User: The target is the ATP synthase epsilon chain of Prochlorococcus marinus, and the binder is a nanobody.

Target sequence: MPISLKVLAPNKNVYQGEAEEVILPSTTGQLGVLPGHISLVTAIDIGVLRLRMNSQWQSIALMGGFAEIESDEVIVLVNNAEIGSDIDVQNAEQDLKEAKLVMTKFPENEKNSEKIKALQEISKAEARIQAAKN

Starting nanobody: DVQLVESGGGLVQAGGSLRLSCAASGFTFSSYSMYWGRQAPGKGREWVSGINKKGDYTAYASSVKGRFTISRDNAKNTLYLQMNNLKPEDTALYYCARLDPKPIPKLYWGQGTQVTVSS

Folding the sequences together gives this model.
């Protein structure tokens, strides 16, 4: 039986469907989920969720959160998410360019909350671009 | 009625600790995974930590991993968040949440408890 996949942001359901395979950007590395996977809760990094159904892959950009796997159900709780086909790749590329420009304002060895936020914006834009191209 | 009541917030200096509690009622607590979220002023709500129904799997946002510990006591219907080495960036309204995965996924949020970390 296929996996039931649901992707939620705090205020809305972003995706609901079935998949034969789901690949999650877990903080410990990519986590592949097939039917019969053990139950767990894991942290989800800023990155791209990939799902396969009928030999076709779809991508969803994830802005960090958690995933719960139980009884062939995968529920992904994220701060925000965008289905790849809905992403304007040119807008995402512009966002990446702007985030990299902001990053040039910080010394290479500086660590502060503003630099951390700038790095996160780069990661978000990269995930959106990657999801849009797949 | 599903009720989630958070408590334990307050004002604390950077480097300090707080323990949040979430008292649950109106449902079989031990049958649900539970989560903490937070919302800083002027920001969207973000996920902080999660724990499965048995309590044997936990997950943390990278910003809090190693400093925060989620736990639950199913006999007392209570979810906990131990917050150590608090930073000003942790200032937020903290909410517990229950995920109802079926038939349509739905989140039940509490009212929140304020945590303010002074530098």
């Amino acid at each position: 039986m296929p996996i039931s996949l649901k992707v939620l942001a705090p205020n809305k359901n972003v995706y609901q469907g079935e998949a034969e395979e789901v690949i999650l950007p877990s903080t410990t590395g990519q986590l592949g989920v097939l039917p019969g996977h053990i139950s767990l809760v894991t942290a989800i990094d800023i990155g791209v969720l990939r799902l396969r159904m009928n030999s076709q892959w779809q991508s969803i950009a994830l802005m960090g959160g958690f995933a719960e796997i139980e009884s062939d159900e995968v529920i992904v709780l994220v701060n925000n998410a965008e289905i790849g086909s809905d992403i304007d790749v040119q807008n995402a590329e512009q966002d990446l360019k702007e985030a990299k420009l902001v990053m040039t304002k910080f010394p290479e060895n500086e660590k502060n909350s503003e630099k951390i936020k700038a790095l996160q914006e780069i990661s978000k834009a990269e995930a959106r671009i990657q999801a849009a191209k797949n | 009625d599903v009720q989630l009541v958070e408590s334990g917030g307050g004002l604390v200096q950077a480097g300090g600790s707080l323990r949040l509690s979430c008292a649950a009622s109106g449902f079989t607590f031990s049958s649900y995974s539970m989560y903490w979220g937070r919302q800083a002023p002027g920001k969207g709500r973000e996920w902080v930590s999660g724990i499965n129904k048995k309590g044997d799997y936990t997950a943390y946002a990278s910003s809090v991993k190693g400093r925060f510990t989620i736990s639950r006591d199913n006999a007392k219907n209570t979810l906990y968040l131990q917050m150590n080495n608090l930073k000003p960036e942790d200032t937020a309204l903290y909410y517990c949440a229950r995920l109802d995965p079926k038939p349509i996924p739905k989140l039940y949020w509490g009212q929140g408890t304020q945590v303010t970390v002074s530098s």

Where is the site?

Expert: It lies mostly on the target's strands, where hydrophobic L8, V41, F66, I75 and L77 mix with charged K6, E68, E70 and E73, and a loop adds P10. All structures and outcomes here come from computation, and none is measured. Numbering runs sequentially along each chain, without an antibody scheme.

User: The nanobody's S33, in CDR1, hydrogen bonds to target E68. What does S33K do?

Expert: Predicted affinity is slightly higher, and this becomes the running best. K33 forms salt bridges with target E68 and E70. The binder's K53 loses its own bridge to E70, which may limit the gain.

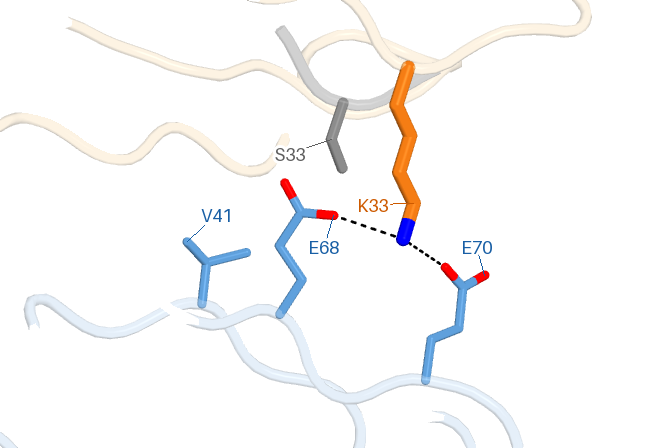
S33K beside target V41, E68 and E70, with the old side chain gray, the new one orange and target residues blue. Each close-up shows one of several predicted models, with close polar atoms joined by dashes; the text counts only contacts that most of the models share.

User: Also in CDR1, Y35 lies against target F66, E68 and L77 and hydrogen bonds to E68. What about Y35S?

Expert: It is expected to reduce affinity greatly. The complex cannot be placed reliably, so there are no new contacts to describe. Serine is presumably too short to fill the ring's space or reach E68.

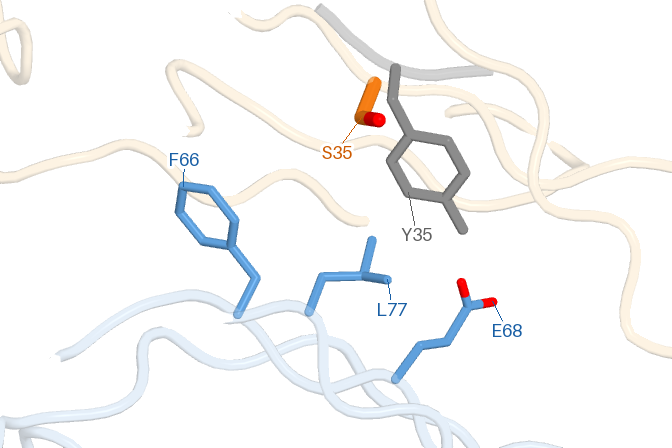
Y35S with target F66, E68 and L77.

User: In CDR3, I104 only grazes target N13 and Q16. How does I104P fare?

Expert: It is inferior to the running best by the score. Proline just brushes Q16, and the binder's P103 loses its backbone hydrogen bond to that residue. A run of three prolines may constrain the loop unfavorably.

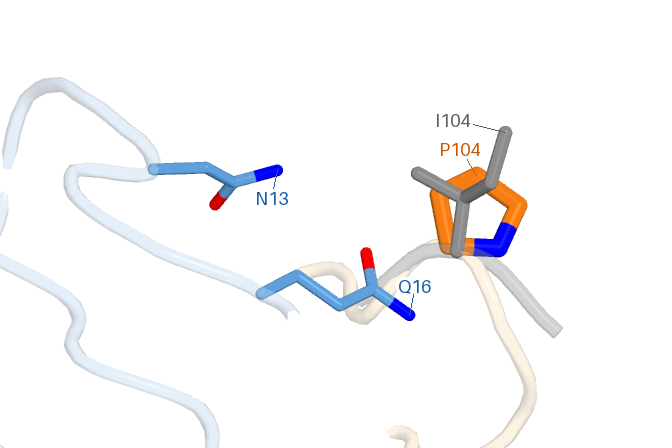
I104P with target N13 and Q16.

User: Its neighbor P105 contacts target K6, L8, N13 and Q16, with a backbone hydrogen bond to N13. What happens with P105V?

Expert: Predicted affinity is lower. Valine keeps those contacts, but hydrogen bonds from binder P103 to target Q16 and binder Y35 to target E68 disappear. Proline's rigidity may help seat the rest of the interface.

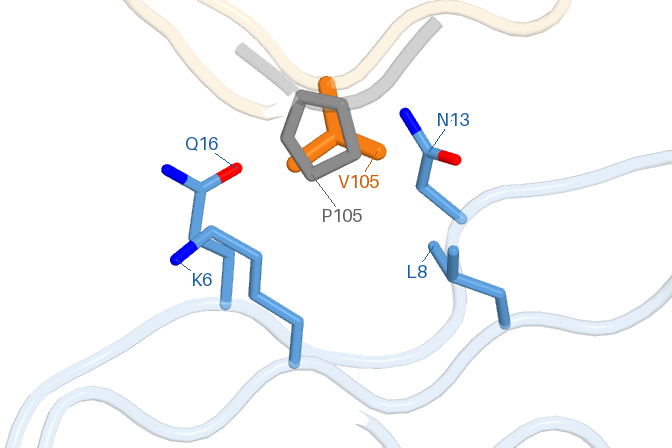
P105V with target K6, L8, N13 and Q16.

User: Further along CDR3, L107 rests on target P10. And L107I?

Expert: The mutation is expected to reduce affinity. Isoleucine still meets P10, while binder E46 gains a hydrogen bond to target N79 and binder Y35 loses its packing against target E68. These shifts do not clearly explain the result.

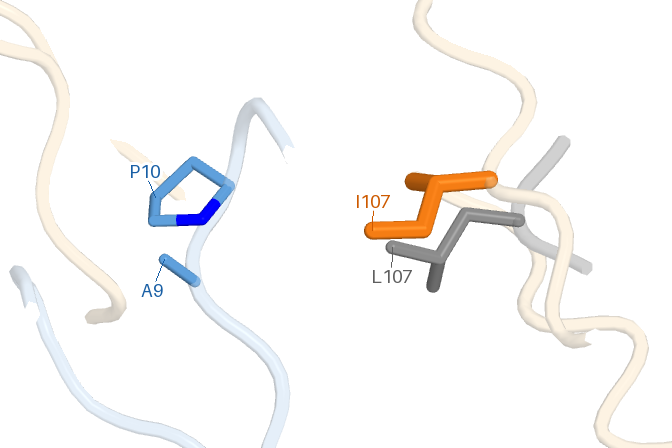
L107I with target A9 and P10.

User: The binder's Y35 touches target F66, E68 and L77 and hydrogen bonds to E68. What does Y35F give?

Expert: Much lower predicted affinity. The ring still meets F66 and L77 but loses both its contact and its hydrogen bond with E68. Since phenylalanine lacks only the hydroxyl, that link to the carboxylate is probably central, which also fits the serine result.

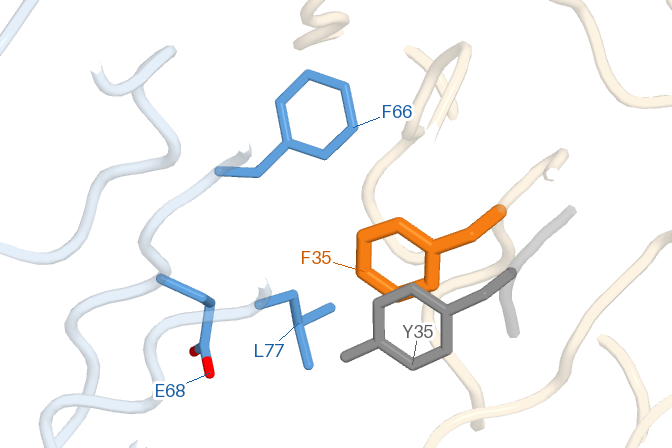
Y35F with target F66, E68 and L77.

User: The binder's K33 pairs with target E68 and E70. How does K33N compare?

Expert: By the score it is inferior. Asparagine touches target V41 and E68 and hydrogen bonds to E68, and binder K53 regains its bridge to E70. This resembles the original serine arrangement, suggesting that a neutral donor suits these acids less well than lysine.

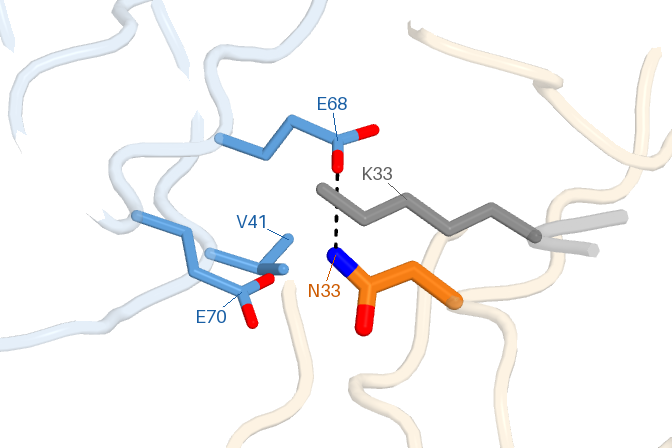
K33N with target V41, E68 and E70.

User: In CDR2, A59 sits against target V41 and F66. What comes of A59Y?

Expert: It is expected to enhance affinity, and it joins S33K in the running best. Tyrosine keeps both contacts and also reaches target E68, lying against it and donating a hydrogen bond. Binder Y35 gives up its contact with F66, but the larger side chain and extra polar link apparently outweigh that.

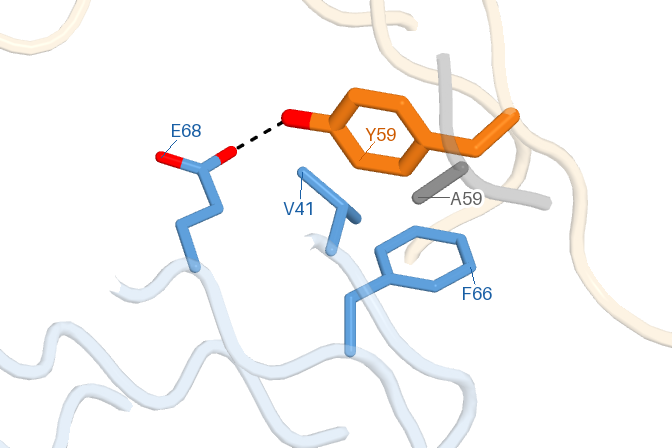
A59Y with target V41, F66 and E68.

User: Nearby in CDR2, Y57 leans on target V41. What does the Y57I trial show?

Expert: Predicted affinity is about the same, so the running best keeps tyrosine. Isoleucine scarcely reaches V41, and a few CDR3 contacts shift. The ring's contact seems to contribute little.

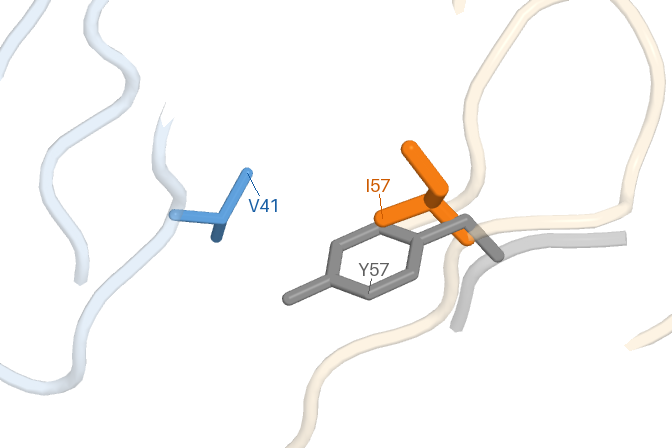
Y57I with target V41.

User: The binder's P105 now contacts target K6 and L8, with its backbone bonded to N13. What about P105H?

Expert: This design is inferior by the score. Histidine lies against target K6, E73 and I75 and hydrogen bonds to E73, leaving L8 and N13. A backbone bond to K6 passes from binder P101 to I104. The loop appears to settle differently, and its new contacts probably do not repay the lost ones.

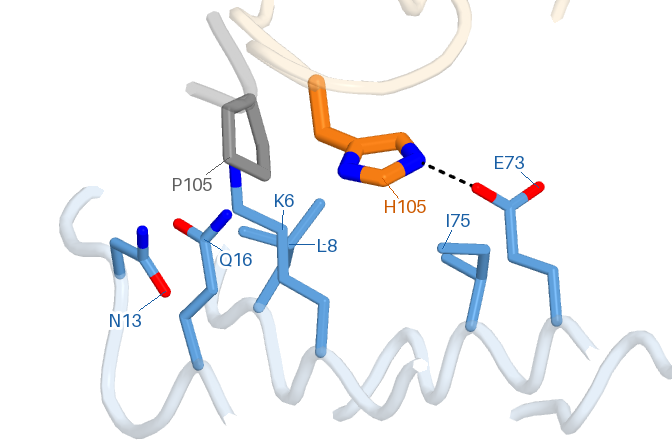
P105H with target K6, L8, N13, Q16, E73 and I75.

User: Early in CDR3, L99 touches target L8. How does L99M do?

Expert: Predicted affinity is lower. Methionine meets target I75 instead, while binder L107 picks up L8. The contacts offer no clear cause, though a more flexible side chain may cost more to hold in place.

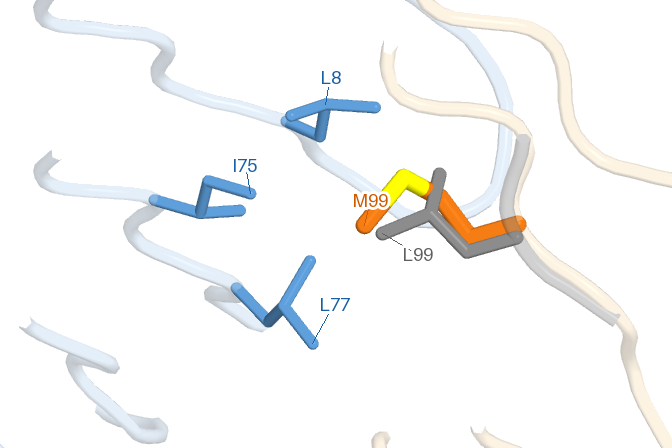
L99M with target L8, I75 and L77.

User: K102, in CDR3, makes a salt bridge with target E73. What is the effect of K102A?

Expert: Expected affinity hardly changes, and the mutation is not kept. Alanine loses the bridge and only skims target K6, so that charge pair probably adds little overall.

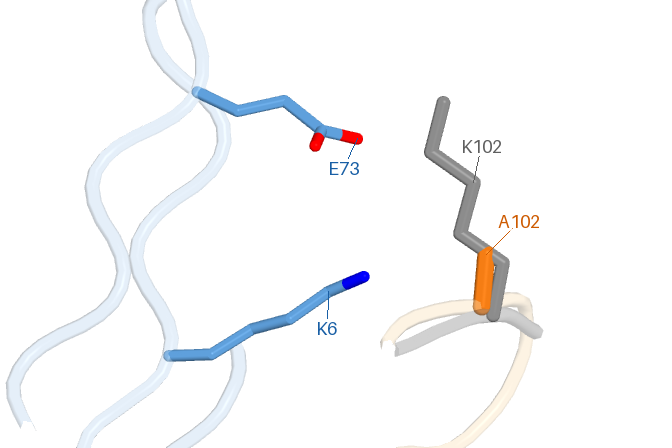
K102A with target K6 and E73.

User: The binder's Y59 covers target V41, F66 and E68 and hydrogen bonds to E68. And Y59W?

Expert: The two are about level by the score, so tyrosine stays. Tryptophan contacts target V41, F66 and L77 and also hydrogen bonds to E68, though binder W47 loses its contact with F66. Either aromatic donor seems able to serve here.

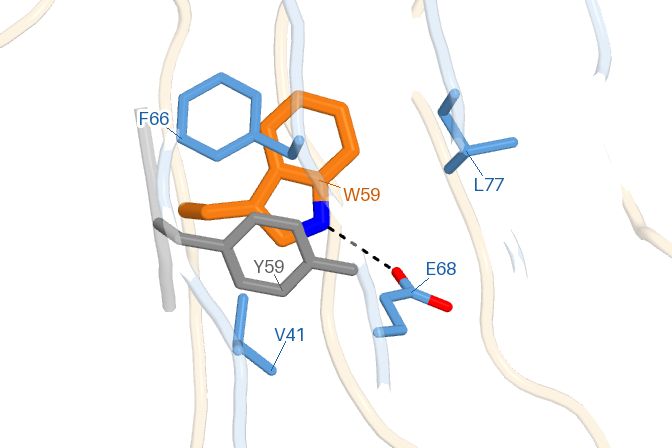
Y59W with target V41, F66, E68 and L77.

User: Back at the binder's K102, paired with target E73, what does K102Y do?

Expert: It leaves predicted affinity essentially unchanged, and the running best stands. Tyrosine lies against E73 and hydrogen bonds to it. Binder Y57 gains a bond to the backbone of target V41, while CDR3 loses backbone bonds to target N13 and Q16. Gains and losses may cancel.

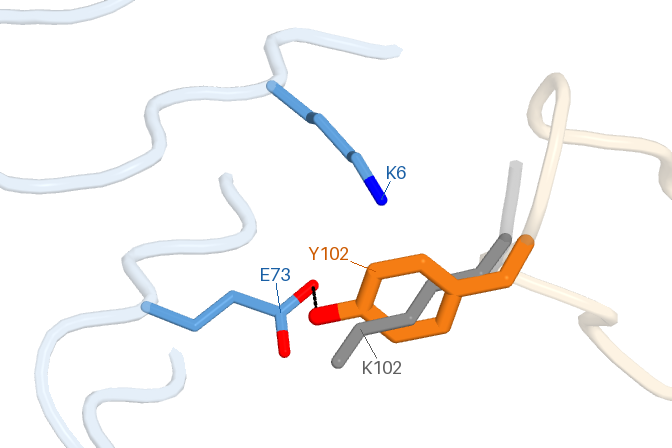
K102Y with target K6 and E73.

User: The binder's P105 rests on target K6 and L8 and bonds through its backbone to N13. How does P105K fare?

Expert: It is far inferior by the score. Lysine finds no lasting contact with the target, and binder P101 loses its backbone bond to K6. As with valine and histidine, the loop probably misses proline's constraint, and a positive charge near K6 may add to the cost.

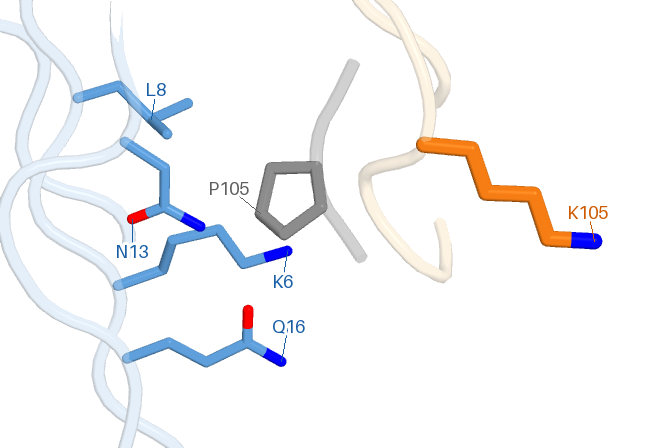
P105K with target K6, L8, N13 and Q16.

User: The binder's K33 bridges target E68 and E70. What happens with K33R?

Expert: It is expected to reduce affinity. Arginine keeps both salt bridges and lies against E68, but binder E46, W47 and K102 lose their respective contacts with target N79, F66 and E73. Charge alone seems insufficient, and the bulkier group may disturb the wider fit.

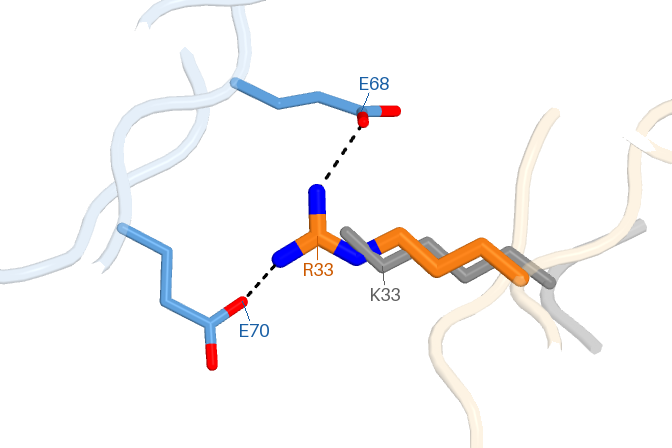
K33R with target E68 and E70.

User: The binder's Y35 now touches target E68 and L77, still hydrogen bonding to E68. What about Y35K?

Expert: Predicted affinity is lower. Lysine forms a salt bridge with E68 and keeps contact with L77, while binder Y59 loses its packing against E68. Retaining a polar link may be why the drop is milder than in the serine and phenylalanine trials, but only tyrosine offers both ring and donor.

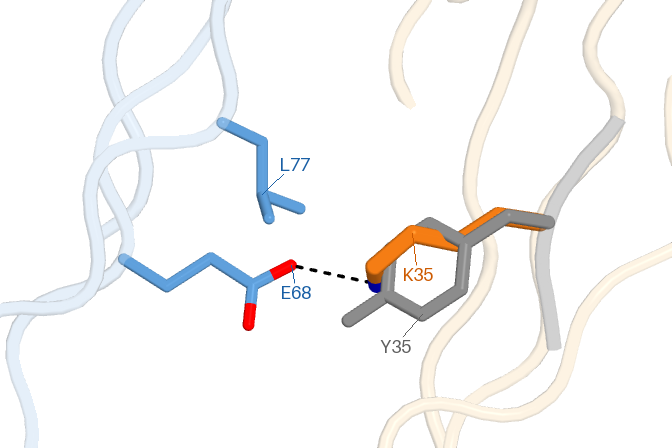
Y35K with target E68 and L77.

User: The binder's K102 has its salt bridge to target E73. What does K102D give?

Expert: Slightly higher predicted affinity, so it enters the running best. Aspartate forms a salt bridge with target K6, although it sits near the like charge of E73. With both charges nearby, K6 may be the marginally better partner, and the neutral alanine and tyrosine results suggest little is at stake.

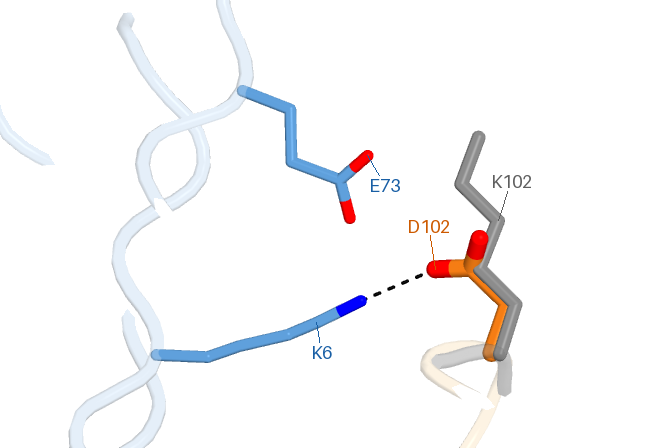
K102D with target K6 and E73.

User: With D102 in place, the binder's Y57 still touches target V41. How does Y57I do in this setting?

Expert: Expected affinity is again about the same, and tyrosine stays. Isoleucine makes only glancing contact with V41. Binder K43 is no longer close to the like charge of target K117, with no evident benefit. Position 57 appears to tolerate either side chain.

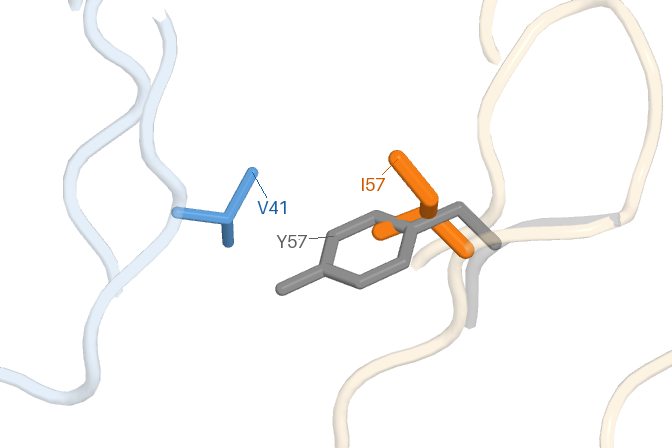
Y57I with target V41.

User: Which design is best overall?

Expert: The one carrying S33K, A59Y and K102D. Its predicted affinity is much higher than the starting nanobody's, and its interface is modelled with confidence.

Final sequence: DVQLVESGGGLVQAGGSLRLSCAASGFTFSSYKMYWGRQAPGKGREWVSGINKKGDYTYYASSVKGRFTISRDNAKNTLYLQMNNLKPEDTALYYCARLDPDPIPKLYWGQGTQVTVSS

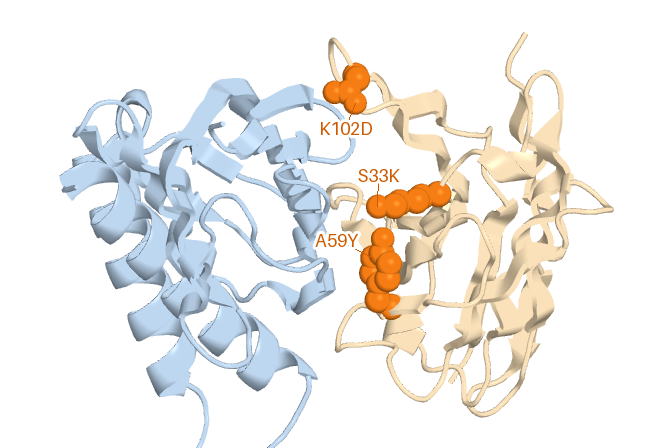
The whole final complex, with the target pale blue, the binder pale orange and the side chains changed by S33K, A59Y and K102D as orange spheres.

User: What does this target want from a binder?

Expert: The predictions favor surrounding target E68 with polar partners while covering the adjacent V41, F66 and L77. On the binder, that means tyrosine at 35, an aromatic hydrogen bond donor such as tyrosine or tryptophan at 59, and lysine at 33 to reach target E70 as well.

In CDR3 they favor proline at 105 against target K6 and L8, leucines at 99 and 107, and a loop shape that allows backbone bonds to target K6, N13 and Q16. Binder position 102 is permissive, with a slight preference for aspartate, and 57 accepts tyrosine or isoleucine. The framework also takes part, with W47 on target P10, F66, L77 and V78, and R45 and W109 on P10, though no trial tests those binder positions.

The largest predicted losses come from serine or phenylalanine at binder position 35 and lysine at 105. The predictions also disfavor K33N, K33R, Y35K, L99M, I104P, P105V, P105H and L107I. Several of those preserve charge or hydrophobicity, so the shape of a side chain appears to matter here along with its chemical class.